How can a small helical protein grip a surface where alanine and glycine offer little to hold and charged side chains crowd the edges? This site on a carboxymuconolactone decarboxylase-like domain-containing protein from Actinomycetes poses that problem: a binder has to cover nonpolar surface while accommodating the polar groups around it.

Target sequence: MASGRFYLDKADPENWAATNTWSARIAGSARDAGLHPAVIELMSVRISQLNGCAYCLDVHGRKALQLGITAQQLSVLPSWREADELFSDLERAALTIGEAATELPDPELRRAELARARAALTDAQYSALQWVAIRMNVYNRISILSEHPVRPRE

Starting minibinder, 79 residues: MIDYKNMSPDEAYNEALEVVIEEIKEQGLEGSASFFAEMMADELLDNYFYSGRDEDGNLSDEALELMEEDLKFILELAQ

Predicted complex (target, then binder):
Amino acid sequence: MASGRFYLDKADPENWAATNTWSARIAGSARDAGLHPAVIELMSVRISQLNGCAYCLDVHGRKALQLGITAQQLSVLPSWREADELFSDLERAALTIGEAATELPDPELRRAELARARAALTDAQYSALQWVAIRMNVYNRISILSEHPVRPRE
Amino acid sequence: MIDYKNMSPDEAYNEALEVVIEEIKEQGLEGSASFFAEMMADELLDNYFYSGRDEDGNLSDEALELMEEDLKFILELAQ
């Protein structure tokens, strides 16, 4: 097993703390917009699937289950566009935003996807979900670049 | 002070969470504020105790101080 991982969060703890503070402000915005944290965690799992962050999948998959996201929803999540009946309108809007913010498709497709999601949301919800998506992408990169390990749970 | 450095990540996380839950109660947070504070504390503790440990399981005193400052901010934000 390789030792000598370079943890960005340990190398610069002030940047890590600032990142966590920034994340908390975004979570506050989502709360104030009336977004249930289960939707936030579902979106976070999907973004982590797209970026391939195993550490983040372990963390957010656990939190999603704790908040009432079902194992069926998580199992089907990579193909959520083919499973409309398993996801609410709000969940599908969040997933649309999460994928668009992560994959950054060509501008015409990105604008269309975001417009469709926005139609289901208030302005505050639309803003908060985009910030959550940006935030999750930041954490995915920190964990991937740091090679944060996925450890067996006790 | 709790000696988190000599615990497994799961032990440290659970111990710290119990402390934060008691602080939430002592500050009188209830309902949605209590729920928000507990959720954010849970995420914060993950960030420090699961990703923030080296292969020997160590956290620095500096990291623990920054964690405490982040917890105070979360409790303030929950108000």

All structures and outcomes described here are computed predictions rather than measurements. The binder meets the target mainly through its own helices 2 and 3. Each trial makes one or more replacements in the parent sequence, the best binder design up to that point.

## Trial 1: F36Y and L77K

What follows from F36Y in binder helix 2 together with L77K in helix 3?

Result: The modelled interface deteriorates sharply, and the parent sequence stays. Binder F36 lies against target A27, G28 and R31, while binder L77 touches target A24. The variant cannot be placed reliably on the target. Added polarity may disturb these packing sites, but neither replacement can be blamed individually.

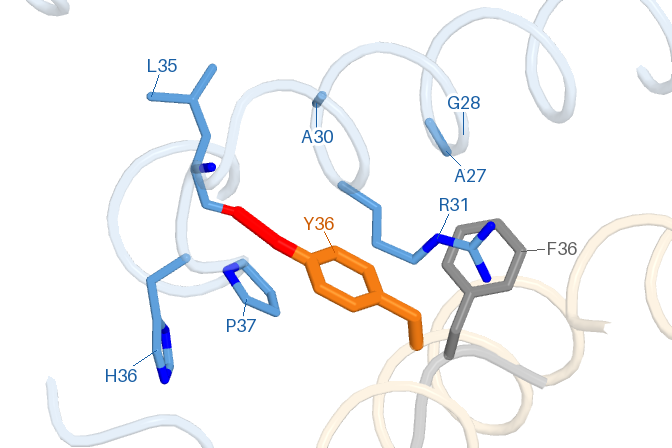
F36Y, with the old side chain in gray, the new one in orange, and target residues including A27, G28 and R31 in blue. Dashes in these pictures mark polar contacts in a single prediction; the discussion ignores those that don't recur across predictions.

## Trial 2: F73H

How does F73H, in helix 3, compare with the parent sequence?

Result: It is far inferior by the score and is dropped. Binder F73 rests on target T21, A24 and R25, whereas histidine yields no dependable bound structure. Its smaller, more polar ring probably covers this patch poorly.

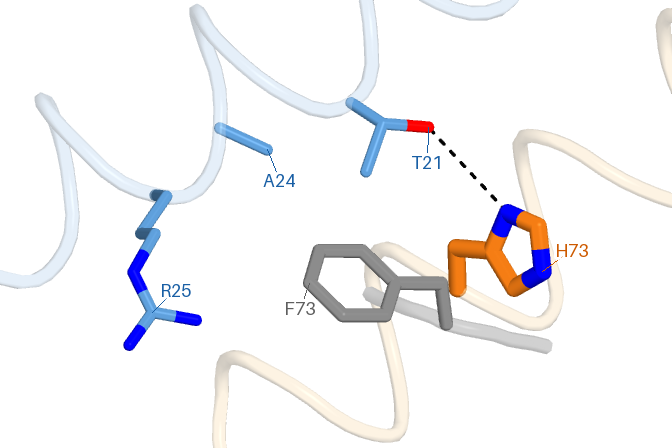
F73H beside target T21, A24 and R25.

## Trial 3: F36Y and A78Q

What if F36Y is paired with A78Q, in helix 3?

Result: The modelled interface deteriorates, so neither is kept. Binder A78 only grazes target R31, and the variant's placement is uncertain. Suspicion falls on the more closely packed position 36, although this pair does not isolate it.

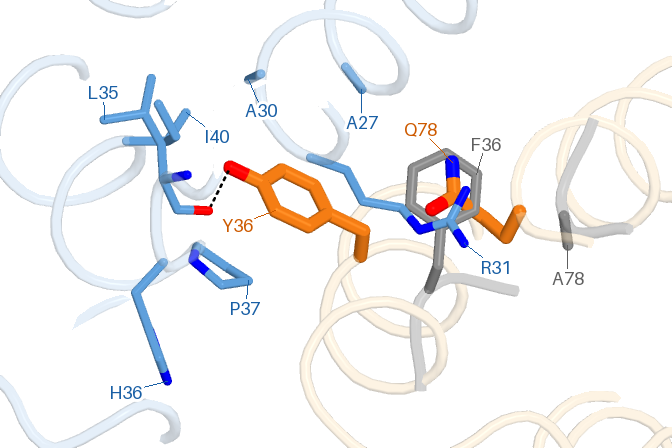
F36Y and A78Q, with target residues including A27, R31 and P37.

## Trial 4: Y13T

What does Y13T do in binder helix 1?

Result: The modelled interface improves, and Y13T enters the parent sequence. Neither tyrosine nor threonine here touches the target consistently. Elsewhere, binder D10 gains a salt bridge to target R153, and binder E43 settles against target K63. The benefit appears indirect, with no local contact to explain it.

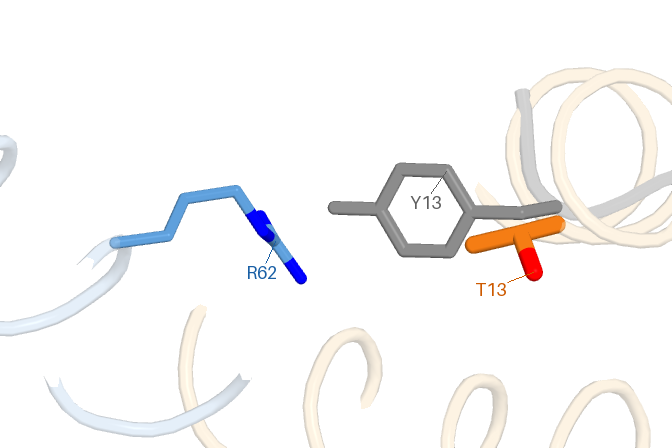
Y13T, shown with target R62.

## Trial 5: F36L and R53G

How do F36L and R53G, both in helix 2, fare together?

Result: The pair is inferior by the score and is set aside. Leucine keeps the contact with target R31 but loses A27 and G28. Binder R53 makes a backbone hydrogen bond to target Y7, while glycine merely brushes target Y7 and K10. The contact of binder E43 with target K63 also disappears. Reduced packing, glycine's flexibility, or both could be responsible.

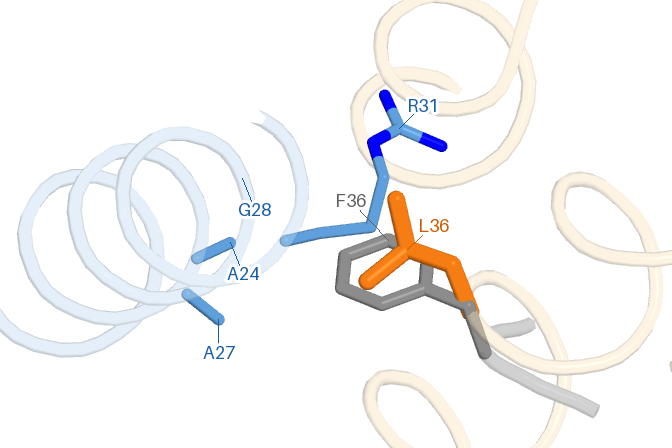
F36L near target A24, A27, G28 and R31.

## Trial 6: D10E and R53A

What is the effect of D10E in helix 1 combined with R53A?

Result: The modelled interface deteriorates greatly, leaving the parent sequence unchanged. Beforehand, binder D10 pairs with target R153 and binder R53 bonds to target Y7. Afterwards, no reliable complex emerges. Both trials that remove R53 fare poorly, but each includes another replacement, so its role remains unresolved.

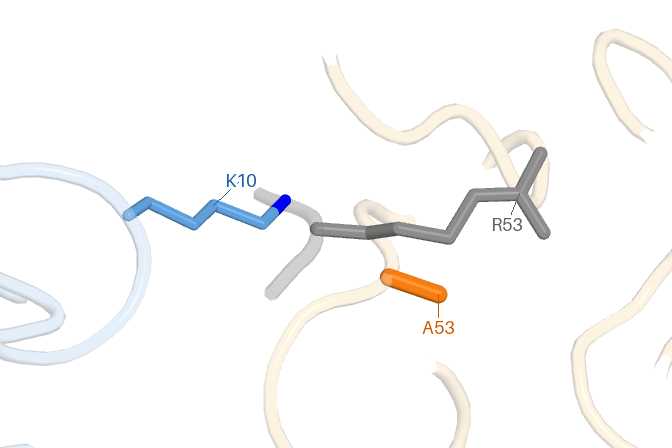
R53A, shown with target K10.

## Trial 7: M39Y

What happens with M39Y alone, in helix 2?

Result: The score is essentially unchanged, and the replacement is not adopted. Methionine touches target P37 and L67. Tyrosine keeps P37 and exchanges L67 for packing and a hydrogen bond with target E41, while binder E43 loses contact with target K63. These gains and losses may cancel.

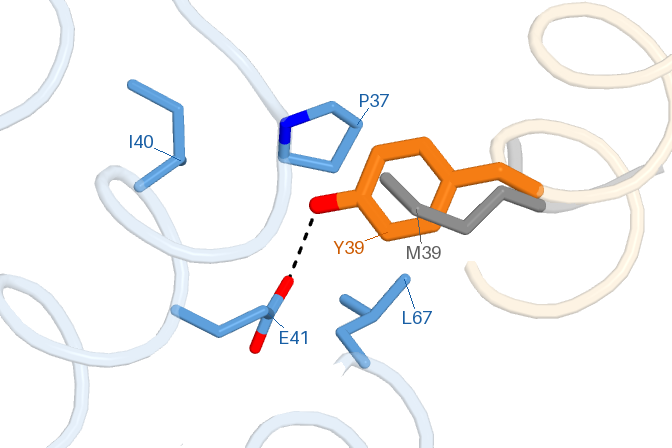
M39Y among target P37, I40, E41 and L67.

## Trial 8: F36W and M39Y

What if F36W accompanies M39Y?

Result: This design is superior by the score, and both replacements join the parent sequence. Tryptophan retains target A27 and R31, gives up G28, and reaches A30, H36, P37 and I40. Binder Y39 touches target P37, E41 and L67 and hydrogen-bonds to E41. Binder F35 gains target H36, and binder E43 forms a salt bridge with target R135, although some packing elsewhere is lost.

Since M39Y alone is neutral, the gain appears to depend on tryptophan, whose broad ring system can span more of the surface. Whether it also needs Y39 is untested.

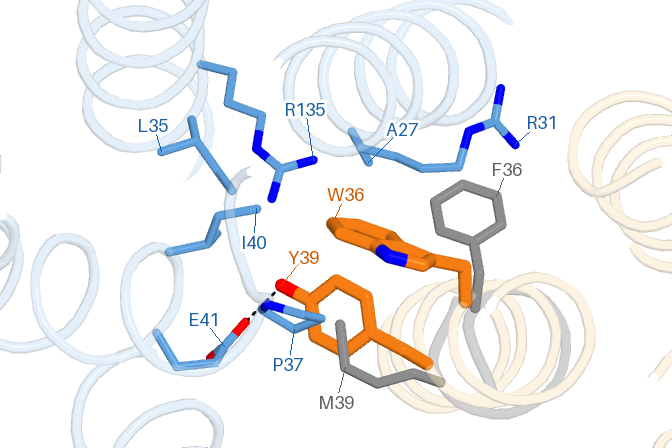
F36W and M39Y, with target residues including A27, R31, P37, I40 and E41.

## Trial 9: W36Y

How does the design respond to W36Y?

Result: The modelled interface deteriorates, so W36 stays. Tyrosine hydrogen-bonds to the backbone of target L35 and still meets R31 and P37, but loses A27, A30, H36 and I40. The new bond apparently cannot make up for the lost packing.

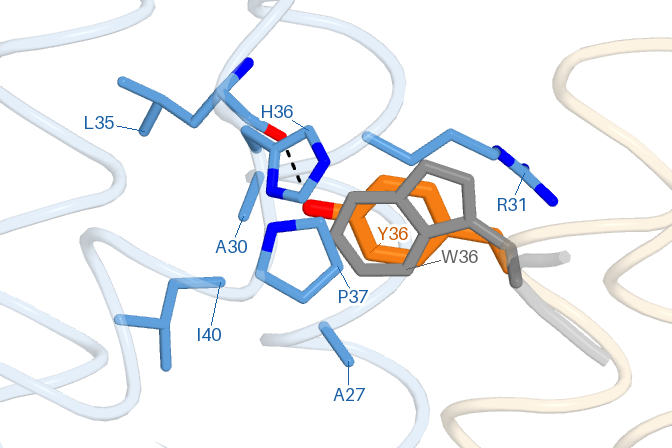
W36Y, with target residues including R31, L35 and P37.

## Trial 10: W36D

What does W36D do at the same position?

Result: The variant is far inferior by the score and is discarded. Tryptophan's extensive contacts give way to an uncertain placement. Although target R31 offers a positive charge nearby, a short carboxylate probably cannot cover target A27, A30, P37 and I40, and is costly to remove from water.

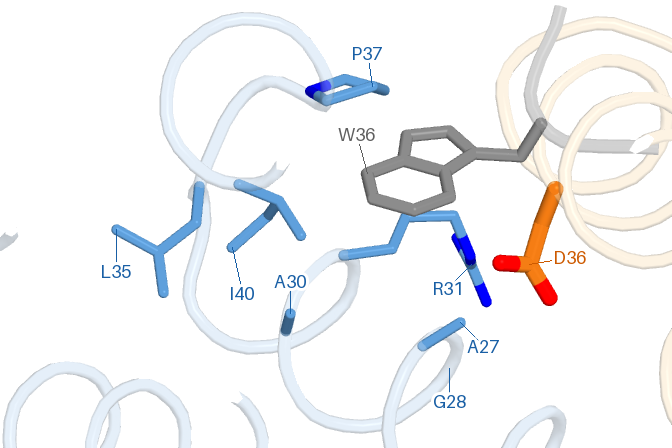
W36D, with target residues including A27, R31, P37 and I40.

## Trial 11: D70N

What comes of D70N, an acid-to-amide replacement in helix 3?

Result: The modelled interface improves, and N70 is carried forward. Aspartate rests against target A17. Asparagine keeps that contact and adds hydrogen bonds to the A17 backbone and target T21, though binder D54 and N58 lose contact with target K10. Unlike a carboxylate, an amide can donate a hydrogen bond to a backbone carbonyl, which may contribute.

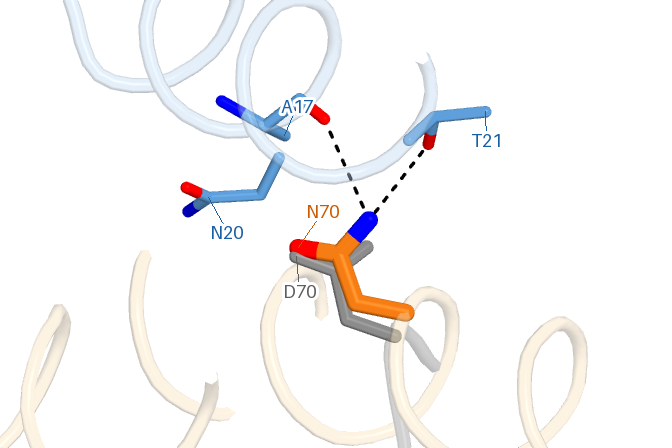
D70N beside target A17, N20 and T21.

## Trial 12: A33N

How does A33N in helix 2 affect the design?

Result: It is about level with the parent sequence and is not retained. Alanine has no lasting target contact, and asparagine only skims target R31, suggesting a peripheral position.

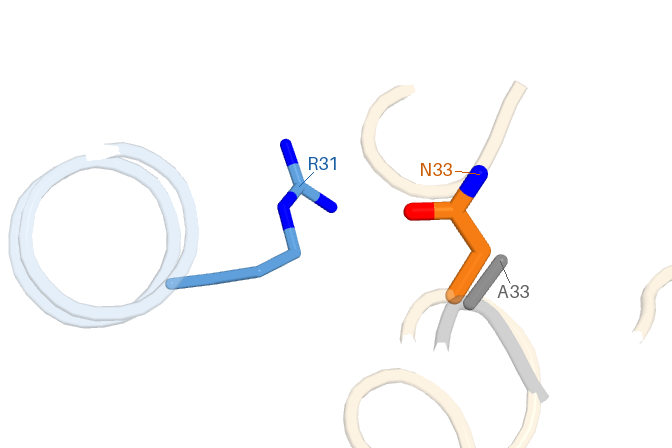
A33N, shown with target R31.

## Trial 13: Y50F

What happens when Y50F removes a hydroxyl from helix 2?

Result: The score barely moves, and the parent sequence keeps Y50. Phenylalanine still lies against target Y55 but loses the contact with V59 and the hydrogen bond to R153. Those interactions seem dispensable in this setting.

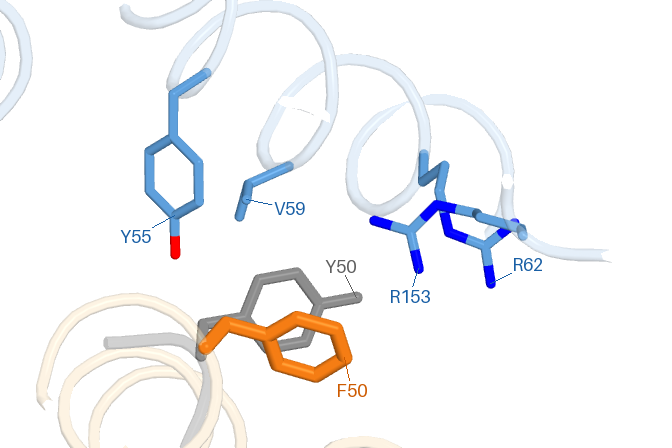
Y50F near target Y55, V59, R62 and R153.

## Trial 14: E30T and F73Y

How does E30T, in a binder loop, fare together with F73Y?

Result: The modelled interface holds roughly steady, and neither is adopted. Position 30 has no persistent target contact either way. Binder Y73 retains target T21 and A24 but loses R25, while binder Y50 gains packing with target R153. Set beside F73H, this suggests that a six-membered aromatic ring suits position 73.

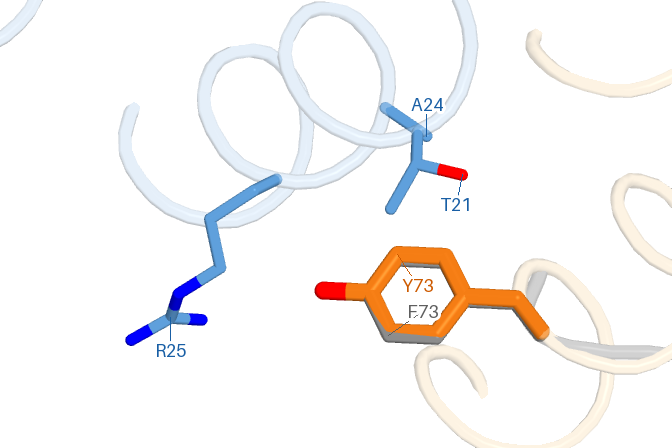
F73Y beside target T21, A24 and R25.

## Trial 15: N70H

What does N70H change?

Result: The modelled interface deteriorates steeply, so N70 remains. Histidine makes the same contacts as asparagine, including hydrogen bonds to target T21 and the A17 backbone, so the contacts do not explain the loss. Ring bulk or geometry may matter, since hydrogen bonding alone is evidently insufficient.

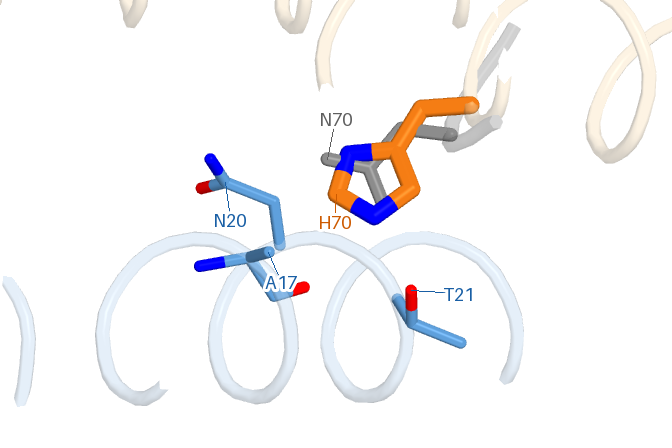
N70H beside target A17, N20 and T21.

## Trial 16: E43K and L44V

What follows from the adjacent helix 2 replacements E43K and L44V?

Result: By the score, the pair is greatly inferior and is rejected. Binder E43 pairs with target R135 despite lying near the like-charged target E41, and binder L44 touches target N20. Neither new residue holds a target contact, and the binder sits differently. Charge reversal near R135 or valine's shorter, branched side chain could each contribute.

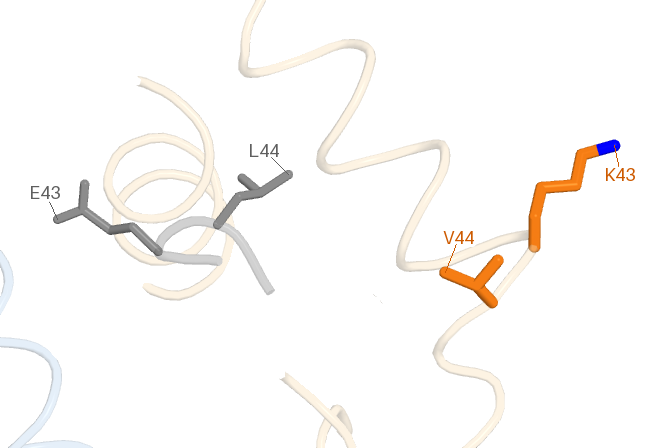
E43K and L44V, with the old binder overlaid on the new pose and no target residue near enough to draw.

## Trial 17: L77W

How does L77W fare near the end of helix 3?

Result: The modelled interface deteriorates, and L77 is kept. Tryptophan preserves the backbone hydrogen bond to target R31 but lies against G28 instead of A24. Binder E43 also loses its salt bridge to target R135, so the larger ring may disturb the fit beyond its own site.

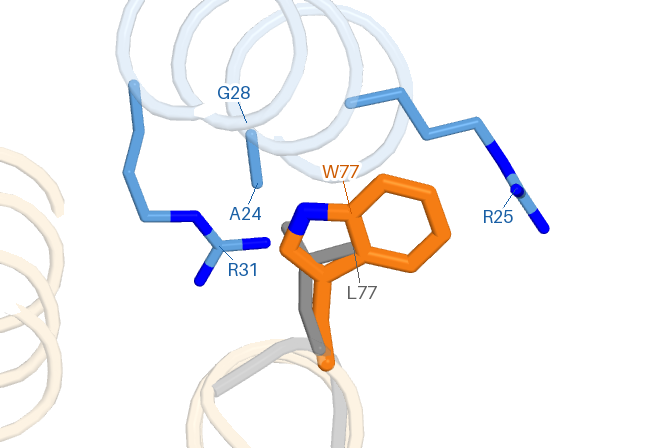
L77W near target A24, R25, G28 and R31.

## The final design and its lessons

The best design comes from trial 11 and carries Y13T, F36W, M39Y and D70N. It is far superior to the start by the score, and its interface is predicted with confidence.

Final sequence: MIDYKNMSPDEATNEALEVVIEEIKEQGLEGSASFWAEYMADELLDNYFYSGRDEDGNLSDEALELMEENLKFILELAQ

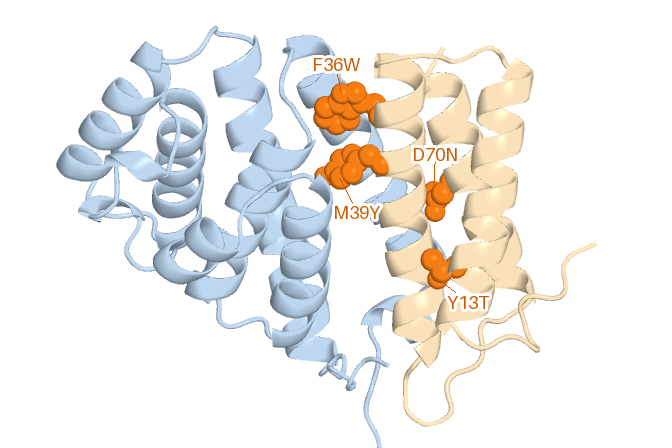
The whole final complex, with the target in pale blue, the binder in pale orange, and side chains that differ from the start as orange spheres.

The predictions favor aromatic packing from both binder helices 2 and 3. Position 36 does best with tryptophan, spanning the target surface from A27 to P37 and I40, with binder Y39 alongside reaching target E41. Position 73 suits phenylalanine over target T21, A24 and R25 and appears to tolerate tyrosine. At position 77, leucine against target A24 is preferred to tryptophan.

Among polar contacts, the predictions favor asparagine at position 70, facing target A17 and T21. The best model also keeps binder E43 paired with target R135, binder D42 and D46 with target K63, and binder N47 bonded to target W16 and N20, although none of these is tested alone. Away from the contact surface, threonine is preferred to tyrosine at binder position 13.

The predictions argue against tyrosine or aspartate at binder position 36, histidine at 70 or 73, and tryptophan at 77. Paired trials also suggest caution over F36L, L77K, D10E, E43K, L44V and the removal of R53.